# Minibinder variants against an Atg8 family protein

The target is an autophagy protein Atg8 ubiquitin-like family-containing protein from Rhabditida.

Target sequence: MSLPGYAPTFKERKSFEIRKRNALEILQTHPDKIPIIIERYENERHLPLIDRCKFLVPNHVTIGDLMQIIRRRLNLHHEQSFFLMINEKSIFSISTPISSVYLNERDDDGFLYIVYTSQPAFG

Starting binder sequence: GLSPAEAAERRARYAANNAIAKVDPALAYRLYDEFREKMRREFGTPPSMVDEAADEQFSRFFAERVRQ

The two are predicted to dock like this:
Amino acid sequence: MSLPGYAPTFKERKSFEIRKRNALEILQTHPDKIPIIIERYENERHLPLIDRCKFLVPNHVTIGDLMQIIRRRLNLHHEQSFFLMINEKSIFSISTPISSVYLNERDDDGFLYIVYTSQPAFG
Amino acid sequence: GLSPAEAAERRARYAANNAIAKVDPALAYRLYDEFREKMRREFGTPPSMVDEAADEQFSRFFAERVRQ
């Protein structure tokens, strides 16, 4: 099974300065939302690319809610599993609000970066 | 996906643009605003800067302007 080659990341396509301006604009106009970048793990072999990377989620959305959103966007079969990573950490409680994750894990540019993968083999 | 030649060309352009923006943020903000205005005039609405295709168009615009 093979998937498409190079898919430039959000950080590759946009400078830090423009990403930071984007995040500030989002937070100014949508103070009740969390700006998130969702991308496929670089070496992923089984999961498809997501159709867009930028998401605004309400403060109450949990990790579990977000996983369901991603599953729907990827049109995954119910038997397919995947994992999320944030700042190279692969284990988060599904009940944890994204707003709590954002507070602790957001990038310096103001976005929260989340990577999805079929294989949690880190370490 | 992209051919190896296309991938190399895009990576190089993005990296060069990003290096310039780091050294000269005011230029980067100015070119970003100019691009958004250009797209609004030509197409009636500014492109979403989170669209991968729009980001590619902006990167080419940026590179052209910094050569001038």

Every structure and effect described here is a computational prediction, with no experiment to confirm it.

## Round 1

Within the binder, the Asn18→Gln/Tyr29→Gln/Glu52→Met change greatly decreases predicted affinity for the target. In the starting design, our first baseline, binder Asn18 in helix 1 hydrogen-bonds to the backbone of target Glu12 and Ser15. Binder Tyr29 lies against target Glu17 and Arg21, and binder Glu52 against target Pro8 and Arg13. The variant cannot be placed reliably. Glutamine may be too long to keep the backbone bonds, but the mutations are not tested separately.

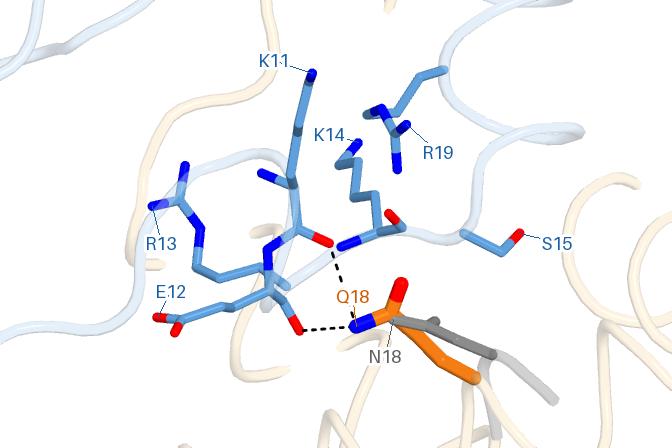
Binder Asn18→Gln, with the old side chain gray, the new one orange, and target residues including Glu12 and Ser15 blue. Each close-up shows one of several predicted models, with close polar atoms joined by dashes; the discussion ignores those that don't recur across predictions.

## Round 2

With Arg11→Phe/Tyr14→Phe, the binder is expected to bind much less readily. Binder Arg11 rests on target Tyr6 and forms a salt bridge with target Glu12, while binder Tyr14 covers target Pro8, Glu12 and Arg13. No dependable complex emerges. Removing a charge and a hydroxyl plausibly leaves helix 1 too nonpolar for this partly charged patch.

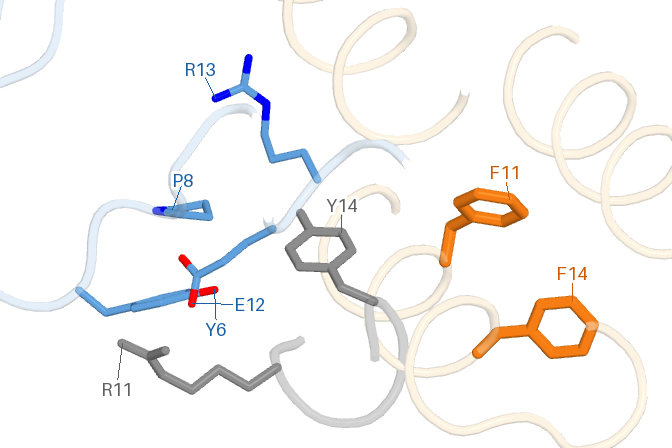
Binder Arg11→Phe/Tyr14→Phe overlaid on the baseline pose, beside target Tyr6, Pro8, Glu12 and Arg13.

## Round 3

Asn18→Asp/Asp55→Asn is predicted to make the design bind far worse. Binder Asp55 in helix 3 forms salt bridges with target Arg13 and Lys14, which neutral asparagine cannot do. At binder position 18, aspartate lacks the amide that can donate a hydrogen bond to the target backbone. Either loss could matter, although the new contacts are uncertain.

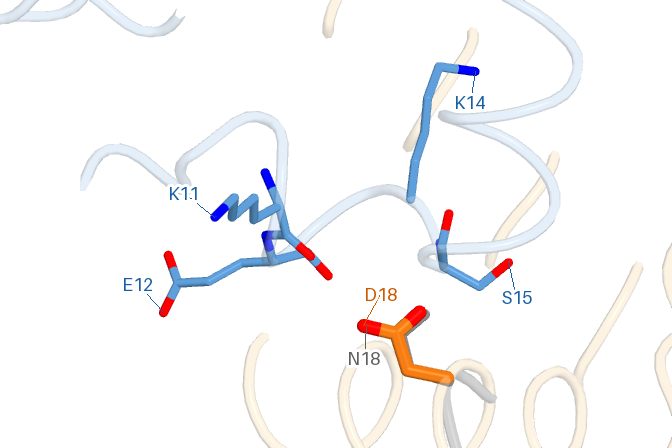
Binder Asn18→Asp on the baseline pose, near target Lys11, Glu12, Lys14 and Ser15.

## Round 4

The Glu52→Asp/Asp55→Leu form is modelled to grip the target much less tightly. Its placement is unresolved, so we reason from the baseline. Shortening binder Glu52 may withdraw it from target Pro8 and Arg13, and leucine offers no countercharge to target Arg13 and Lys14.

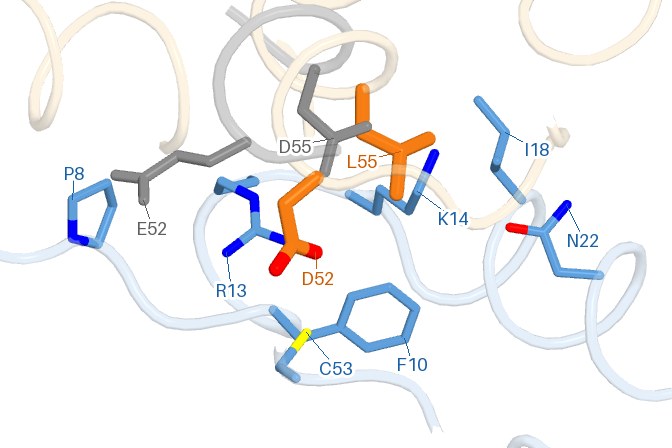
Binder Glu52→Asp/Asp55→Leu on the baseline pose, near target Pro8, Arg13 and Lys14.

## Round 5

Tyr29→Gln/Val50→Met is computed to be strongly affinity-enhancing. In the binder's loop, Val50 touches only target Lys54. Methionine reaches target Ile26 and the strand residues Lys54, Phe55 and Leu56, and makes a backbone hydrogen bond to target Arg52. Binder Gln29 trades tyrosine's packing for hydrogen bonds to target Arg21 and the backbone of target Glu17.

The binder also shifts. Its Met49 settles against target Asn22, Glu25 and Ile26, while its Arg36 loses both a salt bridge to target Glu25 and a like-charge encounter with target Arg21. A longer, flexible hydrophobic side chain at binder position 50 plausibly seats the loop better, though its effect is not isolated. Both mutations enter the baseline.

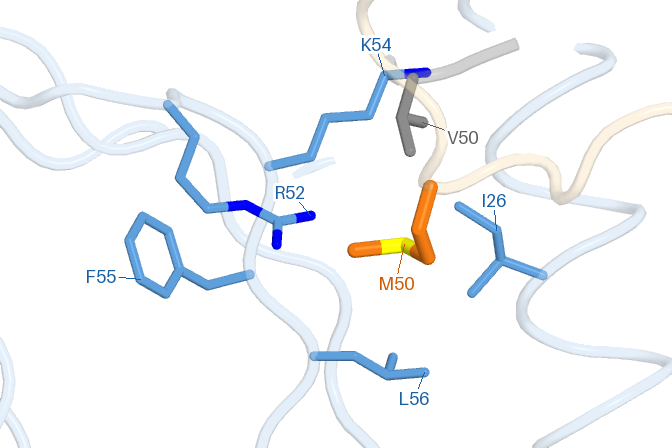
Binder Val50→Met, with the old binder overlaid on the new pose, beside target Ile26, Arg52, Lys54, Phe55 and Leu56.

## Round 6

The Arg11→Phe/Asp55→Gln change sharply decreases the binder's predicted affinity. In the new baseline, binder Arg11 contacts target Tyr6, and binder Asp55 pairs with target Lys14 and Lys54. The variant has no trustworthy geometry, but removing the acid between these lysines is a likely cost.

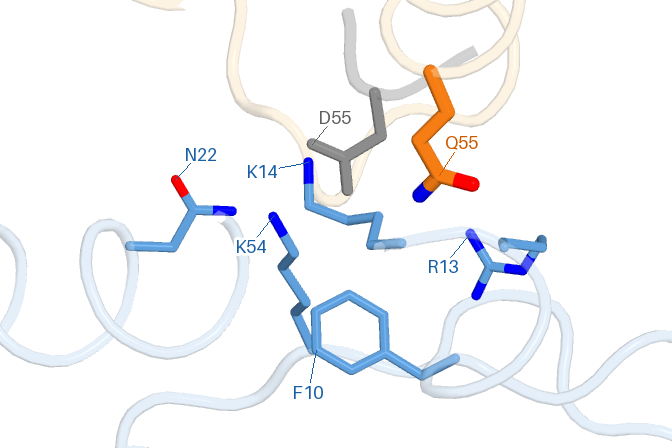
Binder Asp55→Gln on the baseline pose, near target Arg13, Lys14 and Lys54.

## Round 7

Carrying Asn18→Leu/Gln29→Glu/Asp33→Glu, the binder is expected to bind far less readily. Binder Leu18 touches target Glu12 and Ser15 but loses asparagine's hydrogen bonds to the backbone. Binder Glu29 gives up glutamine's hydrogen bonds and only grazes target Arg21, whereas binder Glu33 preserves the salt bridge to that arginine. Binder Met50 also slips off target Ile26 and Lys54. Lost hydrogen bonds and a looser loop may both contribute.

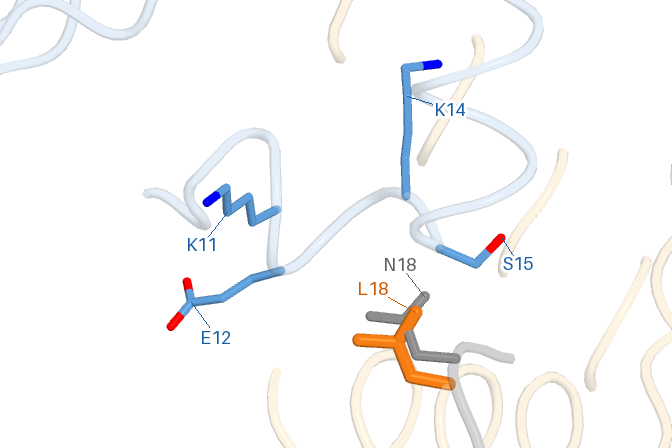
Binder Asn18→Leu beside target Lys11, Glu12, Lys14 and Ser15.

## Round 8

The Arg11→Tyr/Met49→Ser/Glu52→Phe form has a much weaker predicted grip. In the baseline, binder Glu52 forms a salt bridge with target Arg52 and hydrogen-bonds to the backbone of target Cys53 and Lys54. A phenyl ring can do neither, and serine would probably cover less of target Asn22, Glu25 and Ile26 than binder Met49 does. The modelled complex is too uncertain to confirm either explanation.

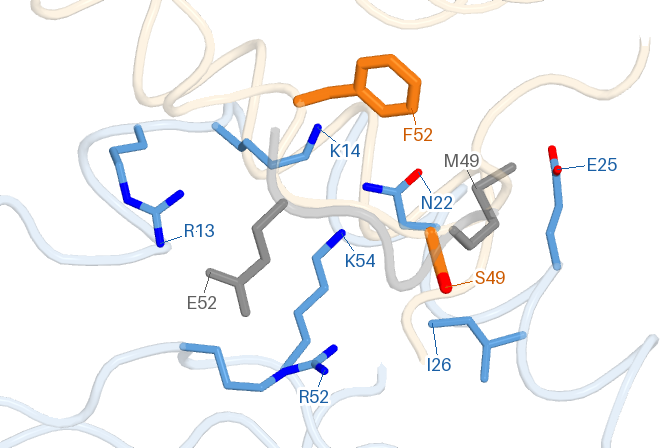
Binder Met49→Ser/Glu52→Phe on the baseline pose, near target Asn22, Glu25, Ile26, Arg52 and Lys54.

## Round 9

Arg11→Glu/Asp33→Arg/Phe58→Asn is computed to be strongly affinity-reducing. No clear binding mode emerges. Reversing the charge of binder Asp33 could turn its salt bridge with target Arg21 into repulsion. The other mutations may cost packing, since binder Arg11 leans on target Tyr6 and binder Phe58 on target Ile18.

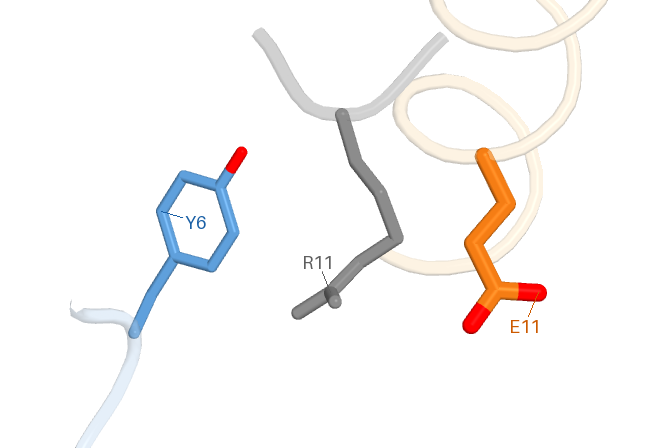
Binder Arg11→Glu on the baseline pose, beside target Tyr6.

## Round 10

The Ala7→Val/Ala28→Leu/Met50→Gln change greatly lowers predicted affinity. Binder Ala7 sits against target Tyr6, and binder Ala28 just brushes target Ile18, so larger residues might crowd these sites. Glutamine would also put a polar amide where binder Met50 meets the hydrophobic target residues Ile26, Phe55 and Leu56. Where the variant actually sits is unclear.

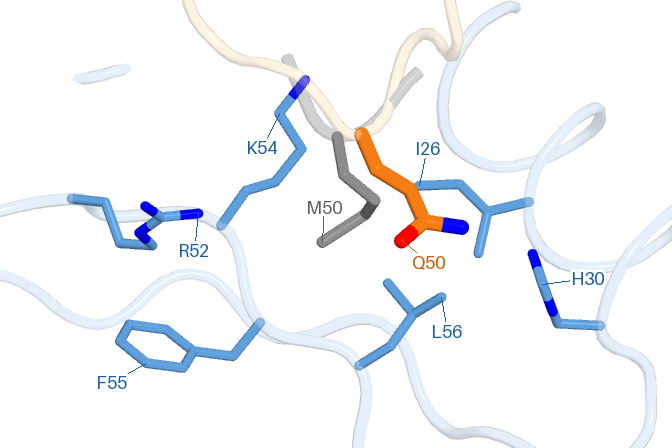
Binder Met50→Gln near target Ile26, Lys54, Phe55 and Leu56.

## Round 11

With Ala7→Arg/Asn18→Gln/Tyr32→Trp, the binder is predicted to bind much less readily. Binder Tyr32 lies on target Ile18 and Arg21 and hydrogen-bonds to target Asn22, an arrangement that bulkier tryptophan may not fit. Lengthening binder Asn18 could again disturb its bonds to the target backbone. Without a reliable structure, the cause stays open.

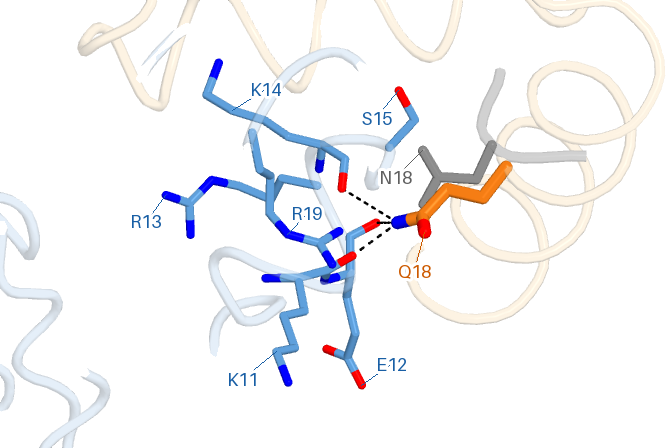
Binder Asn18→Gln near target Lys11, Glu12, Ser15 and Arg19.

## Round 12

Asn18→Asp/Ala28→Trp/Tyr32→Glu is expected to make the design bind far worse. The new contacts cannot be assigned. Binder position 18 loses its side-chain hydrogen-bond donor, position 28 gains a large ring beside target Ile18, and position 32 exchanges a ring for an acid beside target Arg21. That acid complements its neighbour's charge, so the lost donor and added bulk seem the likelier costs.

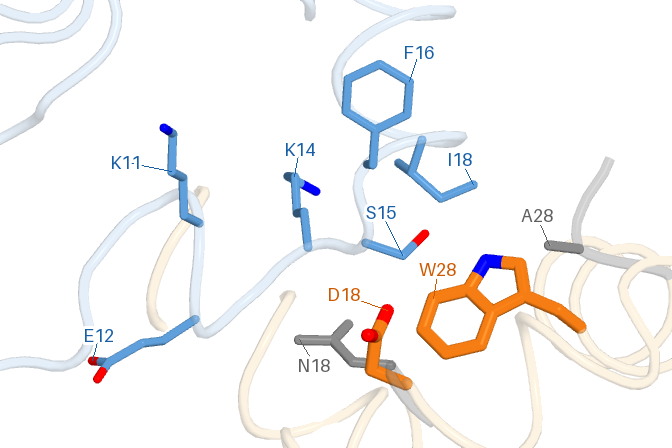
Binder Asn18→Asp/Ala28→Trp near target Glu12, Ser15, Phe16 and Ile18.

## Round 13

The Ala21→Ser/Met49→Tyr/Phe58→Leu form is modelled to grip much less tightly. Binder Ala21 has only marginal contact with target Ser15. A rigid ring replacing binder Met49 may fit poorly against target Asn22, Glu25 and Ile26, and leucine may cover target Ile18 less well than binder Phe58 does. The prediction gives no firm arrangement in which to check this.

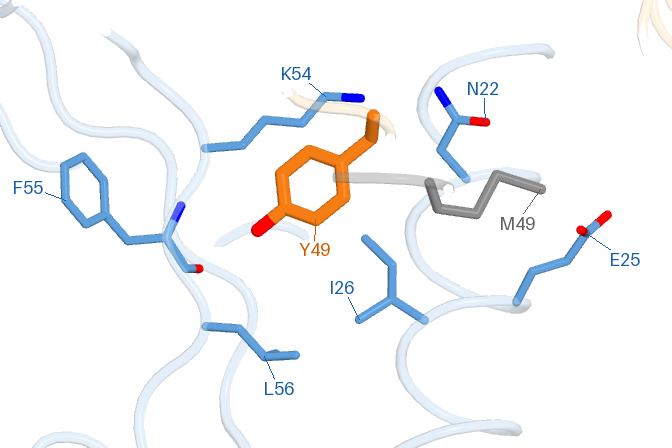
Binder Met49→Tyr on the baseline pose, near target Asn22, Glu25, Ile26 and Lys54.

## Round 14

Tyr32→Trp/Met49→Pro/Met50→Gln is predicted to be strongly affinity-reducing. Both loop methionines of the binder, which contact target Ile26, are replaced, and the complex becomes ill-defined. The tryptophan and glutamine each appeared in an earlier unfavorable combination, so this result says little about proline itself.

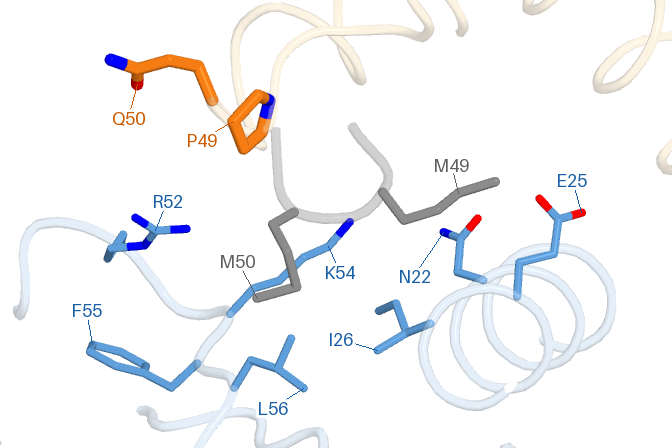
Binder Met49→Pro/Met50→Gln on the baseline pose, near target Asn22, Ile26, Lys54 and Leu56.

## Round 15

The Ala7→Lys/Asp33→Asn change leaves predicted affinity about the same. Binder Lys7 keeps alanine's contact with target Tyr6, and binder Asn33 replaces the salt bridge to target Arg21 with a hydrogen bond. A neutral polar partner thus appears adequate there, unless the mutations offset each other. Neither is carried forward.

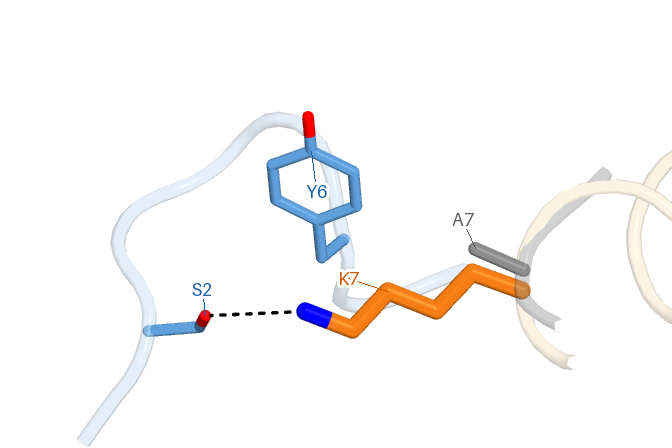
Binder Ala7→Lys beside target Ser2 and Tyr6.

## Round 16

With Leu2→Phe/Tyr32→Glu, the binder is expected to bind more readily. Binder Phe2 rests against target Tyr6, which leucine hardly reaches. Binder Glu32 keeps tyrosine's contact with target Ile18 and its hydrogen bond to target Asn22, and now forms a salt bridge with target Arg21. Nearby, binder Ala28 closes on target Ile18, and binder Gln29 exchanges its former hydrogen bonds for packing and a backbone bond with target Arg21. Aromatic contact and charge pairing may both help, and both mutations join the baseline.

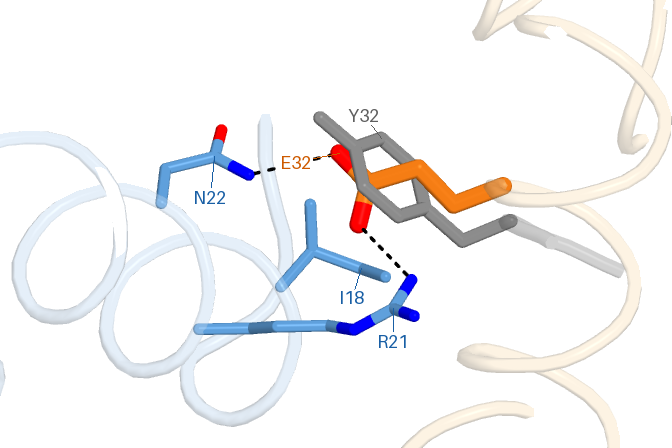
Binder Tyr32→Glu beside target Ile18, Arg21 and Asn22.

## Round 17

Lys22→Phe/Gln29→Tyr/Met49→Pro is predicted to make the design bind better. The restored binder Tyr29 keeps glutamine's contacts with target Arg21 and adds packing and a hydrogen bond with target Glu17. Binder Pro49 retains methionine's contacts with target Asn22, Glu25, Ile26 and Lys54, and may stiffen the loop, where binder Met50 gains contact with target Ile26. Binder position 22 has no lasting target contact before or after, so contacts explain no role for it. All three mutations are carried forward.

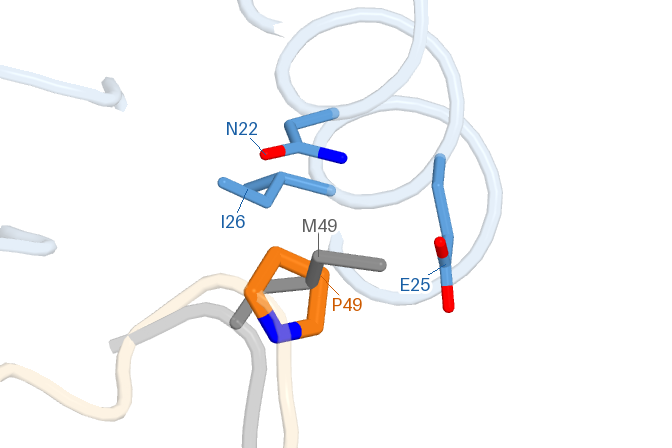
Binder Met49→Pro beside target Asn22, Glu25 and Ile26.

## Round 18

The Glu52→Gln/Asp55→Asn form is modelled to grip far less tightly. In the baseline, binder Glu52 hydrogen-bonds to the backbone of target Cys53 and Lys54, and binder Asp55 pairs with target Arg13, Lys14 and Lys54. The variant sits differently, with its Gln52 bonded to the backbone of target Ser90 and its Asn55 against target Phe92. Because the amides nearly preserve side-chain shape, negative charge at one or both positions probably helps hold the original site.

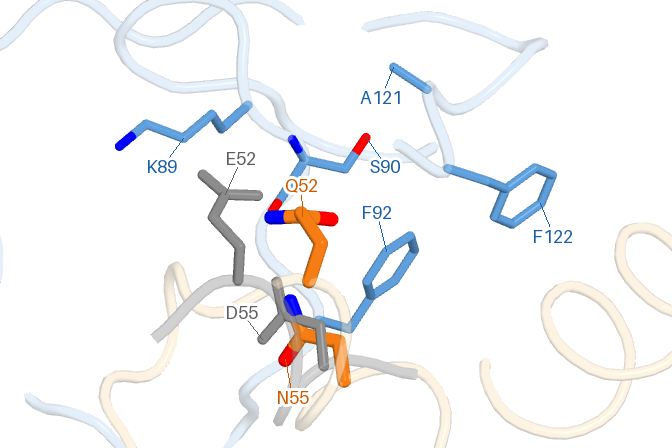
Binder Glu52→Gln/Asp55→Asn, with the old binder overlaid on the new pose, near target Lys89, Ser90 and Phe92.

## Round 19

Asn18→Gln/Pro25→Arg/Asp55→His is computed to be strongly affinity-reducing. Binder Pro25 contacts target Glu17 in the baseline, but the variant's contacts are indeterminate. The mutations at binder positions 18 and 55 again put backbone hydrogen bonds and salt bridges at risk, so arginine cannot be judged separately.

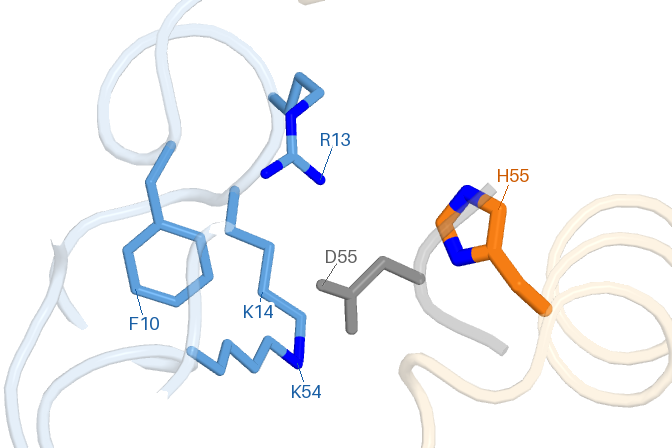
Binder Asp55→His on the baseline pose, near target Phe10, Arg13, Lys14 and Lys54.

## What the predictions favor

The best design is that of round 17, with far stronger predicted binding than the start. It carries Leu2→Phe/Lys22→Phe/Tyr32→Glu/Met49→Pro/Val50→Met.

Final binder sequence: GFSPAEAAERRARYAANNAIAFVDPALAYRLEDEFREKMRREFGTPPSPMDEAADEQFSRFFAERVRQ

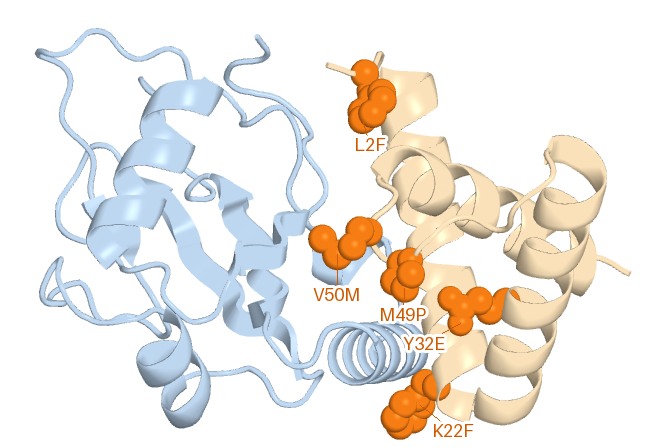
The whole final complex, with the target pale blue, the binder pale orange, and side chains that differ from the start as orange spheres.

Every round combines mutations, so preferences at single positions are inferences. The predictions favor acids facing the target's basic residues: binder Asp55 at target Arg13, Lys14 and Lys54, binder Glu52 along target Arg52 to Lys54, and binder Glu32 and Asp33 at target Arg21. Asparagine also appears tolerated at binder position 33. Binder Asn18 supplies a short amide suited to the target backbone at Glu12 and Ser15.

For packing, they favor a long hydrophobic residue, binder Met50, against target Ile26, Phe55 and Leu56, with proline or methionine at binder position 49. Aromatic rings cover other patches: binder Phe2 meets target Tyr6, binder Tyr14 meets target Pro8, binder Tyr29 spans target Glu17 and Arg21, and binder Phe58 meets target Ile18.

Within the binder, the predictions argue against neutralizing Glu52 and Asp55, replacing Arg11, Asn18 or Phe58, making position 50 polar, enlarging Ala28, or placing tryptophan at position 32 or a positive charge at position 33.